# Designing a nanobody against a bacterial glutathione S-transferase

Our target was a glutathione S-transferase from Burkholderiaceae, possibly a single domain of it. The site spanned several helices, their neighboring loops and a glycine-rich C-terminal tail.

Target sequence: MKLVGPWLSGYTRRVGVTLNLLNIPFEHLPYHAYRQPERVAAFSPMKRVPALQLDDGQVLIDSGAIVDYLDSLVPAEQRLMPAGGPERVRAMQLVSYAAACYDKLARYCDELMLRPESHRLPHLQAGYLEQMQAGFGILNDAHAEPWLLGARISQADIMTVIAFQSAAVVMPHAITGDAFPRLARLAQHAMQSTAFSSTVPDLSDLQASGLVGTNGGA

The binder was a nanobody of 122 residues, which began as: QVQLVESGGGLVQAGGSLRLSCAASGSTVSTYSMGWYRQAPGKQRELVAVILASVLSRYADSVEGRSTISSDNAKNTVYLQLSSLKPEDTAVYYCNALSAIPRGDGPRDSYWGQGTQVTVSS

Backbone model:
């Protein structure tokens, strides 16, 4: 299998963490949608990441569909989603809150990175932040230790950790461990696993994105 | 107006360890991409380690497995622990605070400390 997208993409990271936890081997192709759109388009005409190319050449898109497929490849006791019933409904709702937070972060980043200053709408940016804070608040209150649903890791944890870490990097004044202490503990617990720690964005991607300085300084 | 003061450098034998400190004032380290850089004589300044908003860390290949960057938000201080030191680690080490994401309406804020000398003797 080939996973297309950089670890800087939270949805790509979700798939990478899933592959690691399920012990599914893959080749990582870290092509960036904005910087290498033609390389991404070779796998996905919509130029979106993640894309997962299967061994038969079929390409799966969007992280939700991809991780659902990956669960189907392993025995039920290894799966990252409950099989059904109220437990599955609760897991799906927590994933939905976490994914919604990440979507609002993406819209917030579009305002900062893509929209000219004179065309930015401060009330939209404030609205995106308020929705993120509400969603992270719900997730923070739901945390049942050591994982959101209790003893076993699920997709709810994967998406929540990635969304929270990404928002904390982009909005360090508002999305903090002090504001969401249970999510901070969840993320710290998750990062003890190489399944998560091996998907931290590469230094070159962080430098190219402007999140980290380049050699030579400034 | 962020001020950064490095300390903890010095002369150390190969195989030894040092802990560098970067004390910040005027703003909170957790709101920045905090980086350690080094510059050896006659070389370009290079990134050694970075910690993003106190949540994610990355390291240059040359120090991977031999270094740890961390923050103490209560003391507003970032640390670089170096171990298994080699003569090629000899350099001036600089702390940097960089805005976590570029503002679209202005230049990014970047602040540097004065540097602290690390000398590793064989």
């Amino acid at each position: 299998m080939k996973l297309v997208g950089p670890w800087l993409s939270g949805y790509t990271r979700r798939v990478g963490v899933t592959l690691n936890l399920l012990n599914i081997p893959f080749e990582h192709l870290p092509y960036h949608a904005y910087r290498q759109p033609e390389r991404v388009a070779a796998f996905s005409p919509m130029k979106r990441v993640p894309a997962l190319q299967l061994d038969d050449g079929q390409v799966l898109i969007d992280s939700g569909a991809i991780v659902d497929y990956l669960d189907s490849l392993v025995p039920a006791e290894q799966r990252l989603m409950p099989a059904g019933g109220p437990e599955r409904v609760r897991a799906m709702q927590l994933v939905s809150y976490a994914a919604a937070c990440y979507d609002k972060l993406a819209r917030y980043c579009d305002e900062l990175m893509l929209r000219p200053e004179s065309h930015r709408l401060p009330h939209l940016q404030a609205g995106y932040l308020e929705q993120m804070q509400a969603g992270f608040g719900i997730l923070n209150d739901a945390h049942a230790e050591p994982w959101l649903l209790g003893a076993r890791i699920s997709q709810a944890d994967i998406m929540t950790v990635i969304a929270f870490q990404s928002a904390a990097v982009v909005m360090p004044h508002a999305i903090t461990g002090d504001a969401f202490p249970r999510l901070a503990r969840l993320a710290q617990h998750a990062m003890q696993s190489t399944a998560f720690s091996s998907t931290v964005p590469d230094l070159s991607d962080l430098q190219a994105s402007g999140l980290v300085g380049t050699n030579g300084g400034a | 107006q962020v001020q950064l003061v490095e300390s903890g450098g010095g002369l150390v034998q190969a195989g030894g360890s040092l802990r560098l400190s970067c004390a910040a004032s005027g703003s909170t380290v957790s709101t920045y991409s905090m980086g350690w850089y080094r510059q050896a004589p006659g070389k370009q300044r290079e990134l050694v380690a970075v910690i993003l908003a106190s949540v994610l860390s990355r390291y240059a290949d040359s120090v991977e497995g031999r270094s740890t960057i961390s923050s103490d938000n209560a003391k507003n201080t970032v640390y670089l622990q170096l171990s298994s030191l080699k003569p090629e680690d000899t350099a001036v080490y600089y702390c940097n605070a960089l805005s976590a994401i570029p503002r679209g309406d202005g230049p990014r804020d970047s602040y540097w400390g004065q540097g602290t000398q690390v000398t590793v003797s064989s």

Every structure here came from a model, and every effect on binding was computed from those structures rather than measured. Numbering is sequential along each chain, not by antibody convention, and all substitutions were in the binder.

## CDR2 and the target's tail

Our first step was V50L, at a valine that rested against target V212. Built from the starting design, the variant was predicted to be a much weaker binder. It could not be placed reliably on the target, leaving no contacts to explain why.

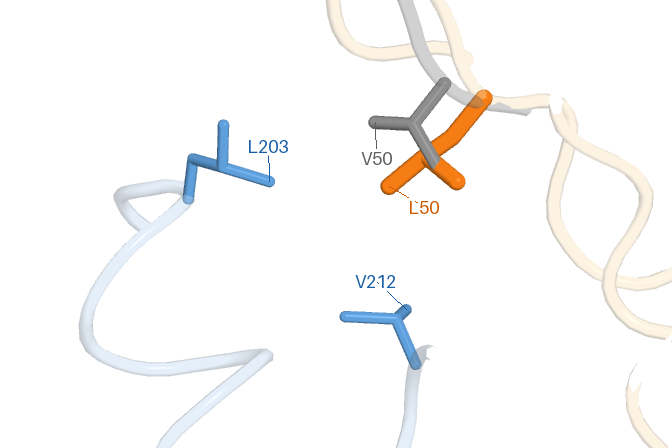
V50L near target L203 and V212, with the old side chain gray, the new one orange and target residues blue. The close-ups each come from a single predicted structure, whose polar contacts are dashed; the description keeps to bonds found in a majority of the models.

V50Y replaced the same valine. Relative to the starting design, still the current lead, it seemed to disfavor the modelled complex. Tyrosine hydrogen-bonded to the backbone of target P201 and L203, but the binder shifted and lost bonds to target L211, G213 and G216. Valine probably fitted best, though size alone could not explain why leucine fared worse than tyrosine.

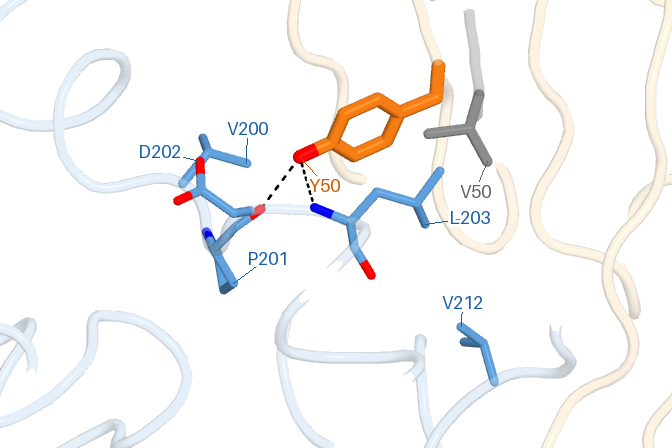
V50Y near target P201, L203 and V212.

## CDR3 and its neighbors

Next came D105G, at an aspartate that only grazed target E117 and R120. Predicted binding was stronger than the current lead's, and the substitution was kept. Glycine made equally little contact, but binder R103 now met target Q125, and binder R58 met target L203. Added flexibility, or removing a negative charge near a glutamate, may have helped.

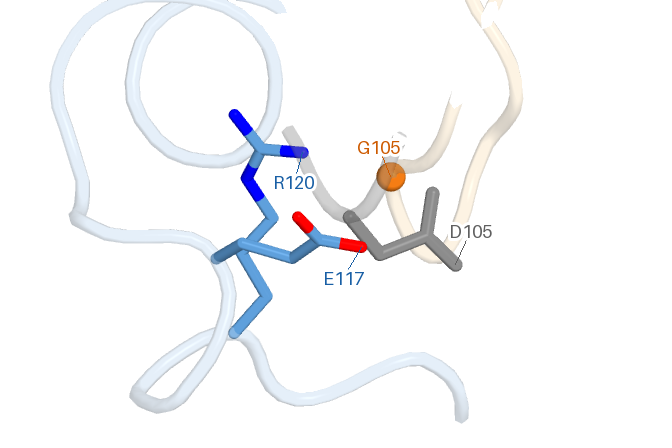
D105G beside target E117 and R120.

S33G+R103T replaced a CDR1 serine bonded to the backbone of target L211 and an arginine lying against target Y108 and Q125. Computed binding worsened. Glycine held no lasting contact and threonine only brushed the target, so either loss could have been responsible.

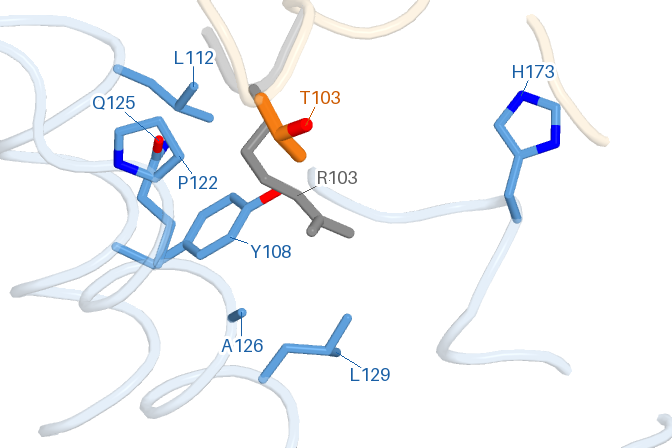
R103T near target Y108, L112 and Q125.

V50E+L98Q+R103N changed that arginine along with two residues touching target V212. Predicted affinity dropped sharply, and no dependable arrangement emerged. Surrounding a hydrophobic valine with polar groups was a plausible cause, though no substitution was isolated.

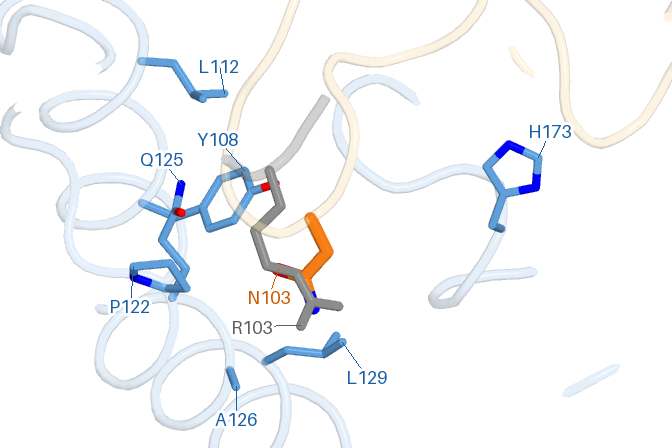
R103N near target Y108, L112 and Q125.

The P102L variant altered a proline that skimmed target L112. It was predicted to be the weaker binder. Leucine reached target Y108, C109, L112 and V170, yet binder I101 and R103 lost packing against target L112 and Q125, respectively. Proline may have served by holding its neighbors in place.

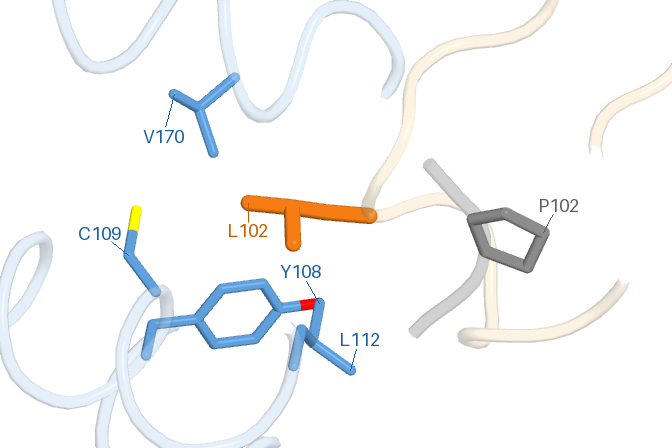
P102L among target Y108, C109, L112 and V170.

G105I took us back to the glycine just short of target E117 and R120. In the model, it seemed to disfavor complex formation. Isoleucine hardly reached the target, and binder R103 lost its packing on target Q125. Since glycine outdid both a charged and a hydrophobic residue, backbone freedom looked the likelier advantage.

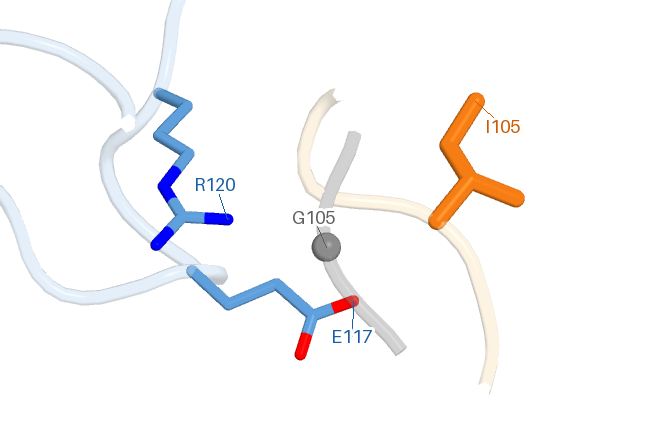
G105I beside target E117 and R120.

## Across CDR2 and CDR3

R58K+R103M+R108T replaced three arginines. The first formed a salt bridge with target D202, the second lay against target Y108 and Q125, and the third bonded to the backbone of target G210. Predicted binding was on par with the current lead, which stayed. Lysine bonded to the backbone of target V200, methionine met target S209, and threonine found no regular partner. Gains and losses may have cancelled.

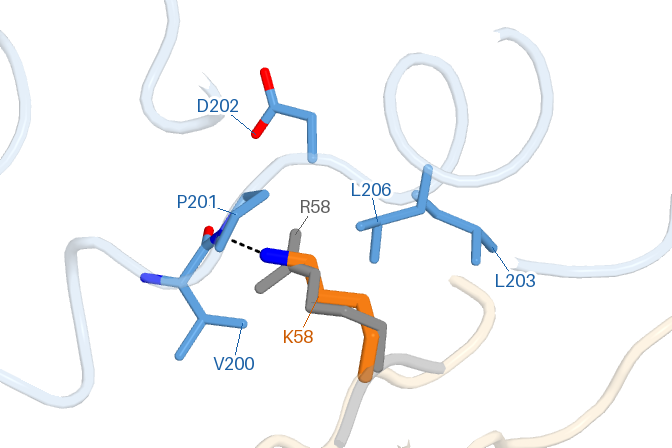
R58K near target V200, D202 and L203.

In L52Y+P102I+G106D, the old leucine sat among target V169, L206 and V212, the proline skimmed target L112, and the glycine's backbone bonded to target E117. Computed binding worsened greatly. Without a trustworthy complex, crowding by tyrosine or repulsion between aspartate and target E117 remained guesses.

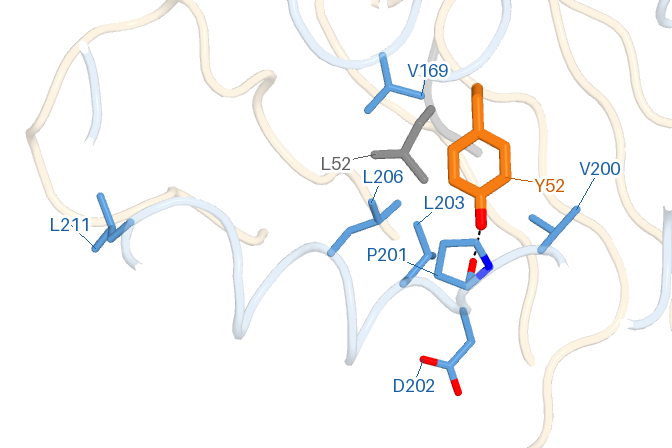
L52Y near target V169, L206 and L211.

A53G+R103Y changed an alanine at the fringe of target A168, V169 and P172, plus the arginine on target Y108 and Q125. The pair reduced predicted affinity. Tyrosine kept both partners but lost the backbone bond to target Q125, and bonds to target L211 and D202 disappeared elsewhere. Either substitution might have unsettled the interface.

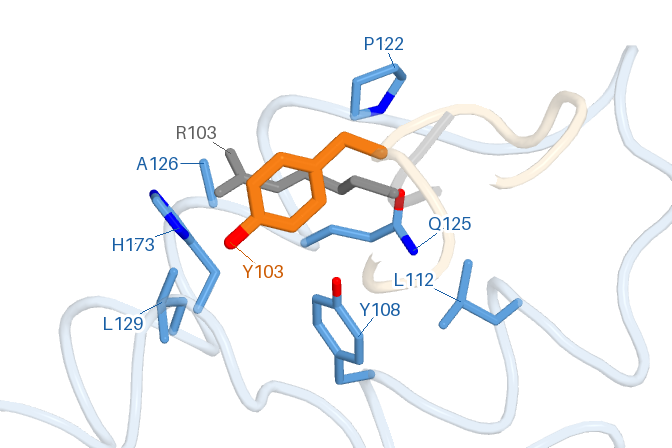
R103Y near target Y108 and Q125.

L56F+I101L+R103P replaced a leucine on target V200, an isoleucine on target L112 and M113, and that same arginine. The variant was predicted to bind neither more strongly nor more weakly, and was not kept. Phenylalanine added target R13, Q165, V169 and P201, perhaps offsetting the thinner contacts of the new leucine and proline.

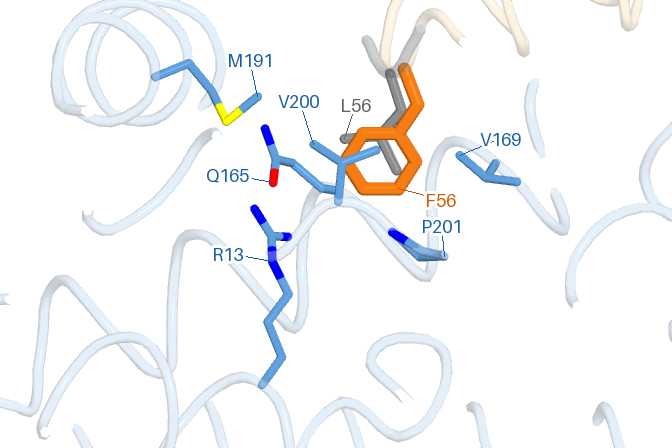
L56F among target R13, Q165, V169, V200 and P201.

R58K+G104M changed the arginine paired with target D202 and a glycine loosely adjoining target E117, R120 and Q125. This seemed to favor the modelled complex, and it became the current lead. Lysine gave up the salt bridge but bonded to the backbone of target V200, while methionine lay against target R120 and P122. The salt bridge appeared dispensable, though neither substitution could take sole credit.

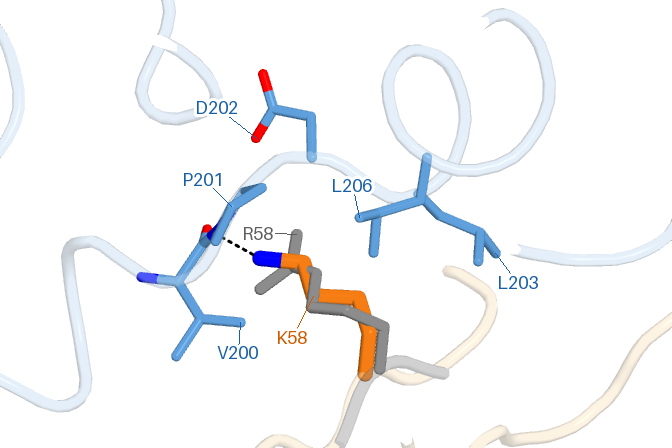
R58K beside target V200, P201, D202 and L203.

## CDR1 and the adjoining loops

In S30W+L52F+G106L, the serine brushed target P172, the leucine sat among target V169, L206 and V212, and the glycine bonded to target E117. Predicted binding was far weaker than the current lead's. Tryptophan reached target H173 and phenylalanine kept the leucine's partners, but the bond to target E117 vanished, and binder T31 and A100 left target P172. The added bulk may have displaced the loops.

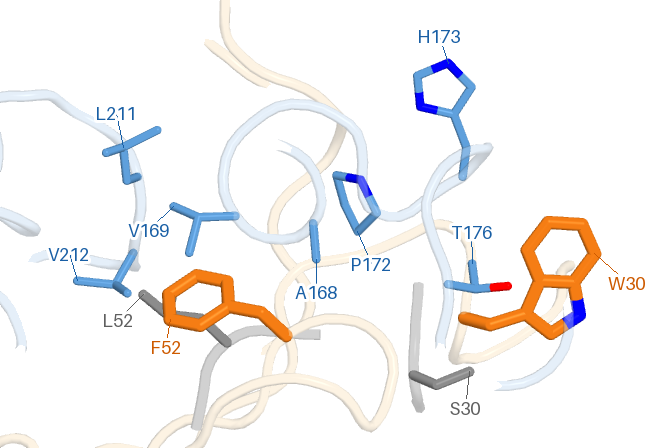
L52F and S30W near target V169, P172, H173 and V212.

The next step was S33T+R103W+M104G. Serine had bonded to target L211, the arginine's backbone to target Q125, and methionine had touched target R120 and P122. Computed binding improved, and all three were carried forward. Threonine kept serine's bond and added contact with target V212. Tryptophan settled among target Y108, E111, R120, L121, L124, Q125 and Y128, with hydrogen bonds to R120 and L121, while glycine made little contact. A broad ring plausibly suited that partly aromatic pocket, but its contribution was not isolated.

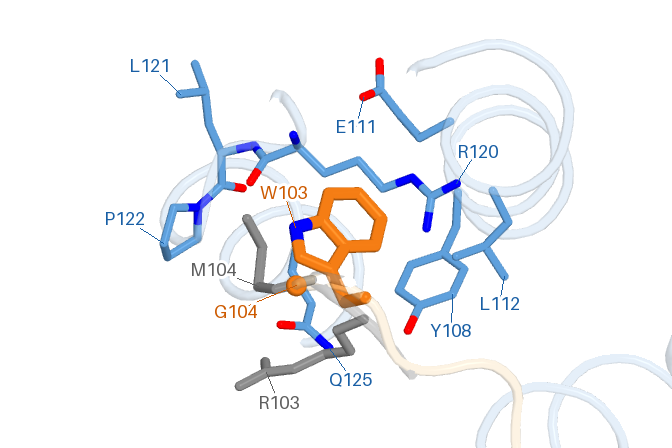
R103W and M104G near target Y108, R120, L121 and Q125.

T33M+W103K replaced the threonine on target L211 and V212 and the tryptophan in that pocket. Predicted affinity fell steeply. Methionine still touched target V212 but lacked the hydroxyl for the hydrogen bond, and lysine made no lasting contact. Both losses probably mattered.

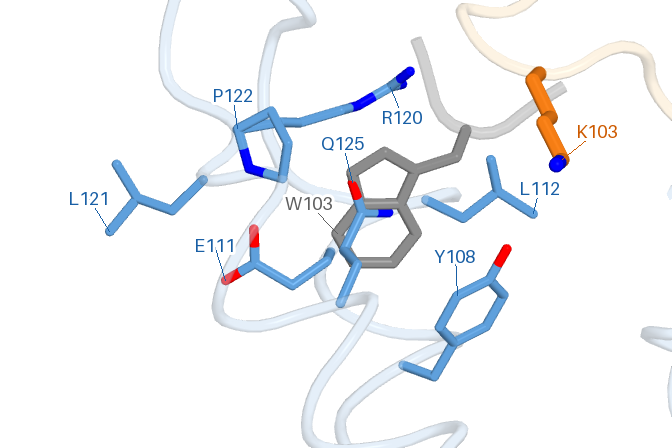
W103K near target Y108, E111, R120 and Q125.

The T33W variant changed only that threonine in the current lead. It was predicted to be much the weaker binder. Tryptophan touched target V169, L211 and V212, bonding to the backbone of V169 instead of L211, while binder L47, L52 and I101 each lost a contact with the tail. The ring may have pushed the tail aside.

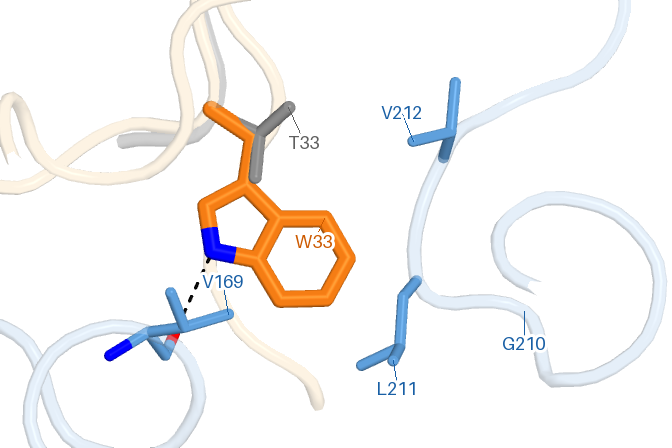
T33W among target V169, G210, L211 and V212.

## Contacts along the target's helices

V55F+G106S+R108K replaced a valine on target Q165 and A168, the glycine bonded to target E117, and the arginine bonded to target G210. Together they seemed to disfavor the modelled complex. Phenylalanine retained only target Q165, and serine held no contact. Lysine formed a salt bridge with target E117, apparently not enough to compensate.

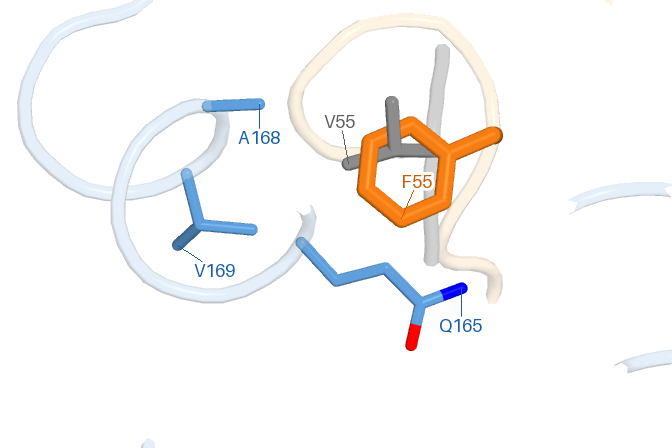
V55F beside target Q165, A168 and V169.

T31V+L52I+W103Y changed a threonine on target P172 and H173, the leucine among target V169, L206, L211 and V212, and the pocket tryptophan. Predicted binding was weaker than the current lead's. Valine lost target P172, isoleucine lost target L211, and tyrosine gained target L112 but missed L121, L124 and Y128. Even these conservative substitutions seemed to loosen the fit.

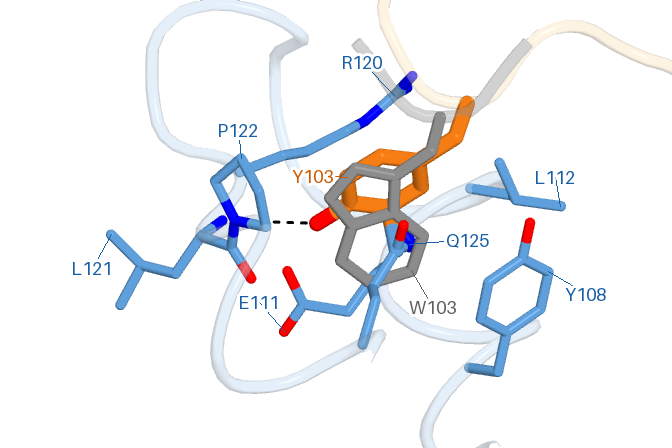
W103Y near target Y108, E111, L112, R120 and Q125.

## The whole interface

The best design carried S33T+R58K+R103W+D105G and was predicted to bind far better than the start, in a confidently modelled complex.

Its sequence was: QVQLVESGGGLVQAGGSLRLSCAASGSTVSTYTMGWYRQAPGKQRELVAVILASVLSKYADSVEGRSTISSDNAKNTVYLQLSSLKPEDTAVYYCNALSAIPWGGGPRDSYWGQGTQVTVSS

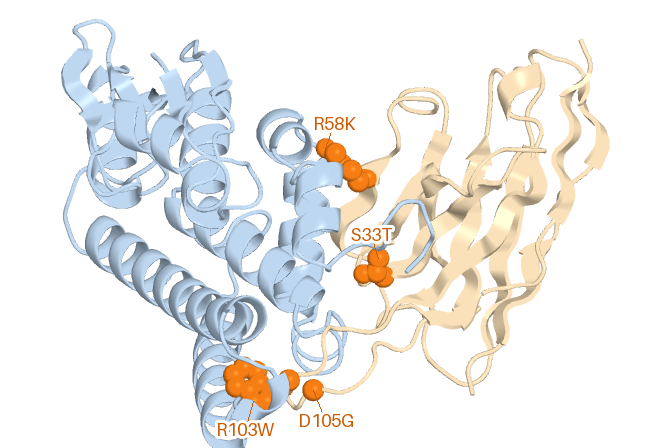
The whole final complex, with the target pale blue, the binder pale orange and side chains that differ from the start as orange spheres.

So what did this target want? Around its V212, the predictions favored modest side chains: threonine at binder position 33, bonding to the tail's backbone, with hydrophobic V50, L52 and L98 alongside. In the pocket lined by target Y108, Q125 and Y128, they favored designs with tryptophan at binder position 103, supported by proline at 102 and glycines at 105 and 106. Binder position 58 accommodated arginine or lysine, either able to reach the target's backbone.

The predictions argued against bulk at binder positions 33 and 50, and against combinations that put aromatics at 52, polar groups at 50 and 98, or a side chain at 106. Extra contacts tended not to pay when they cost neighboring residues their own.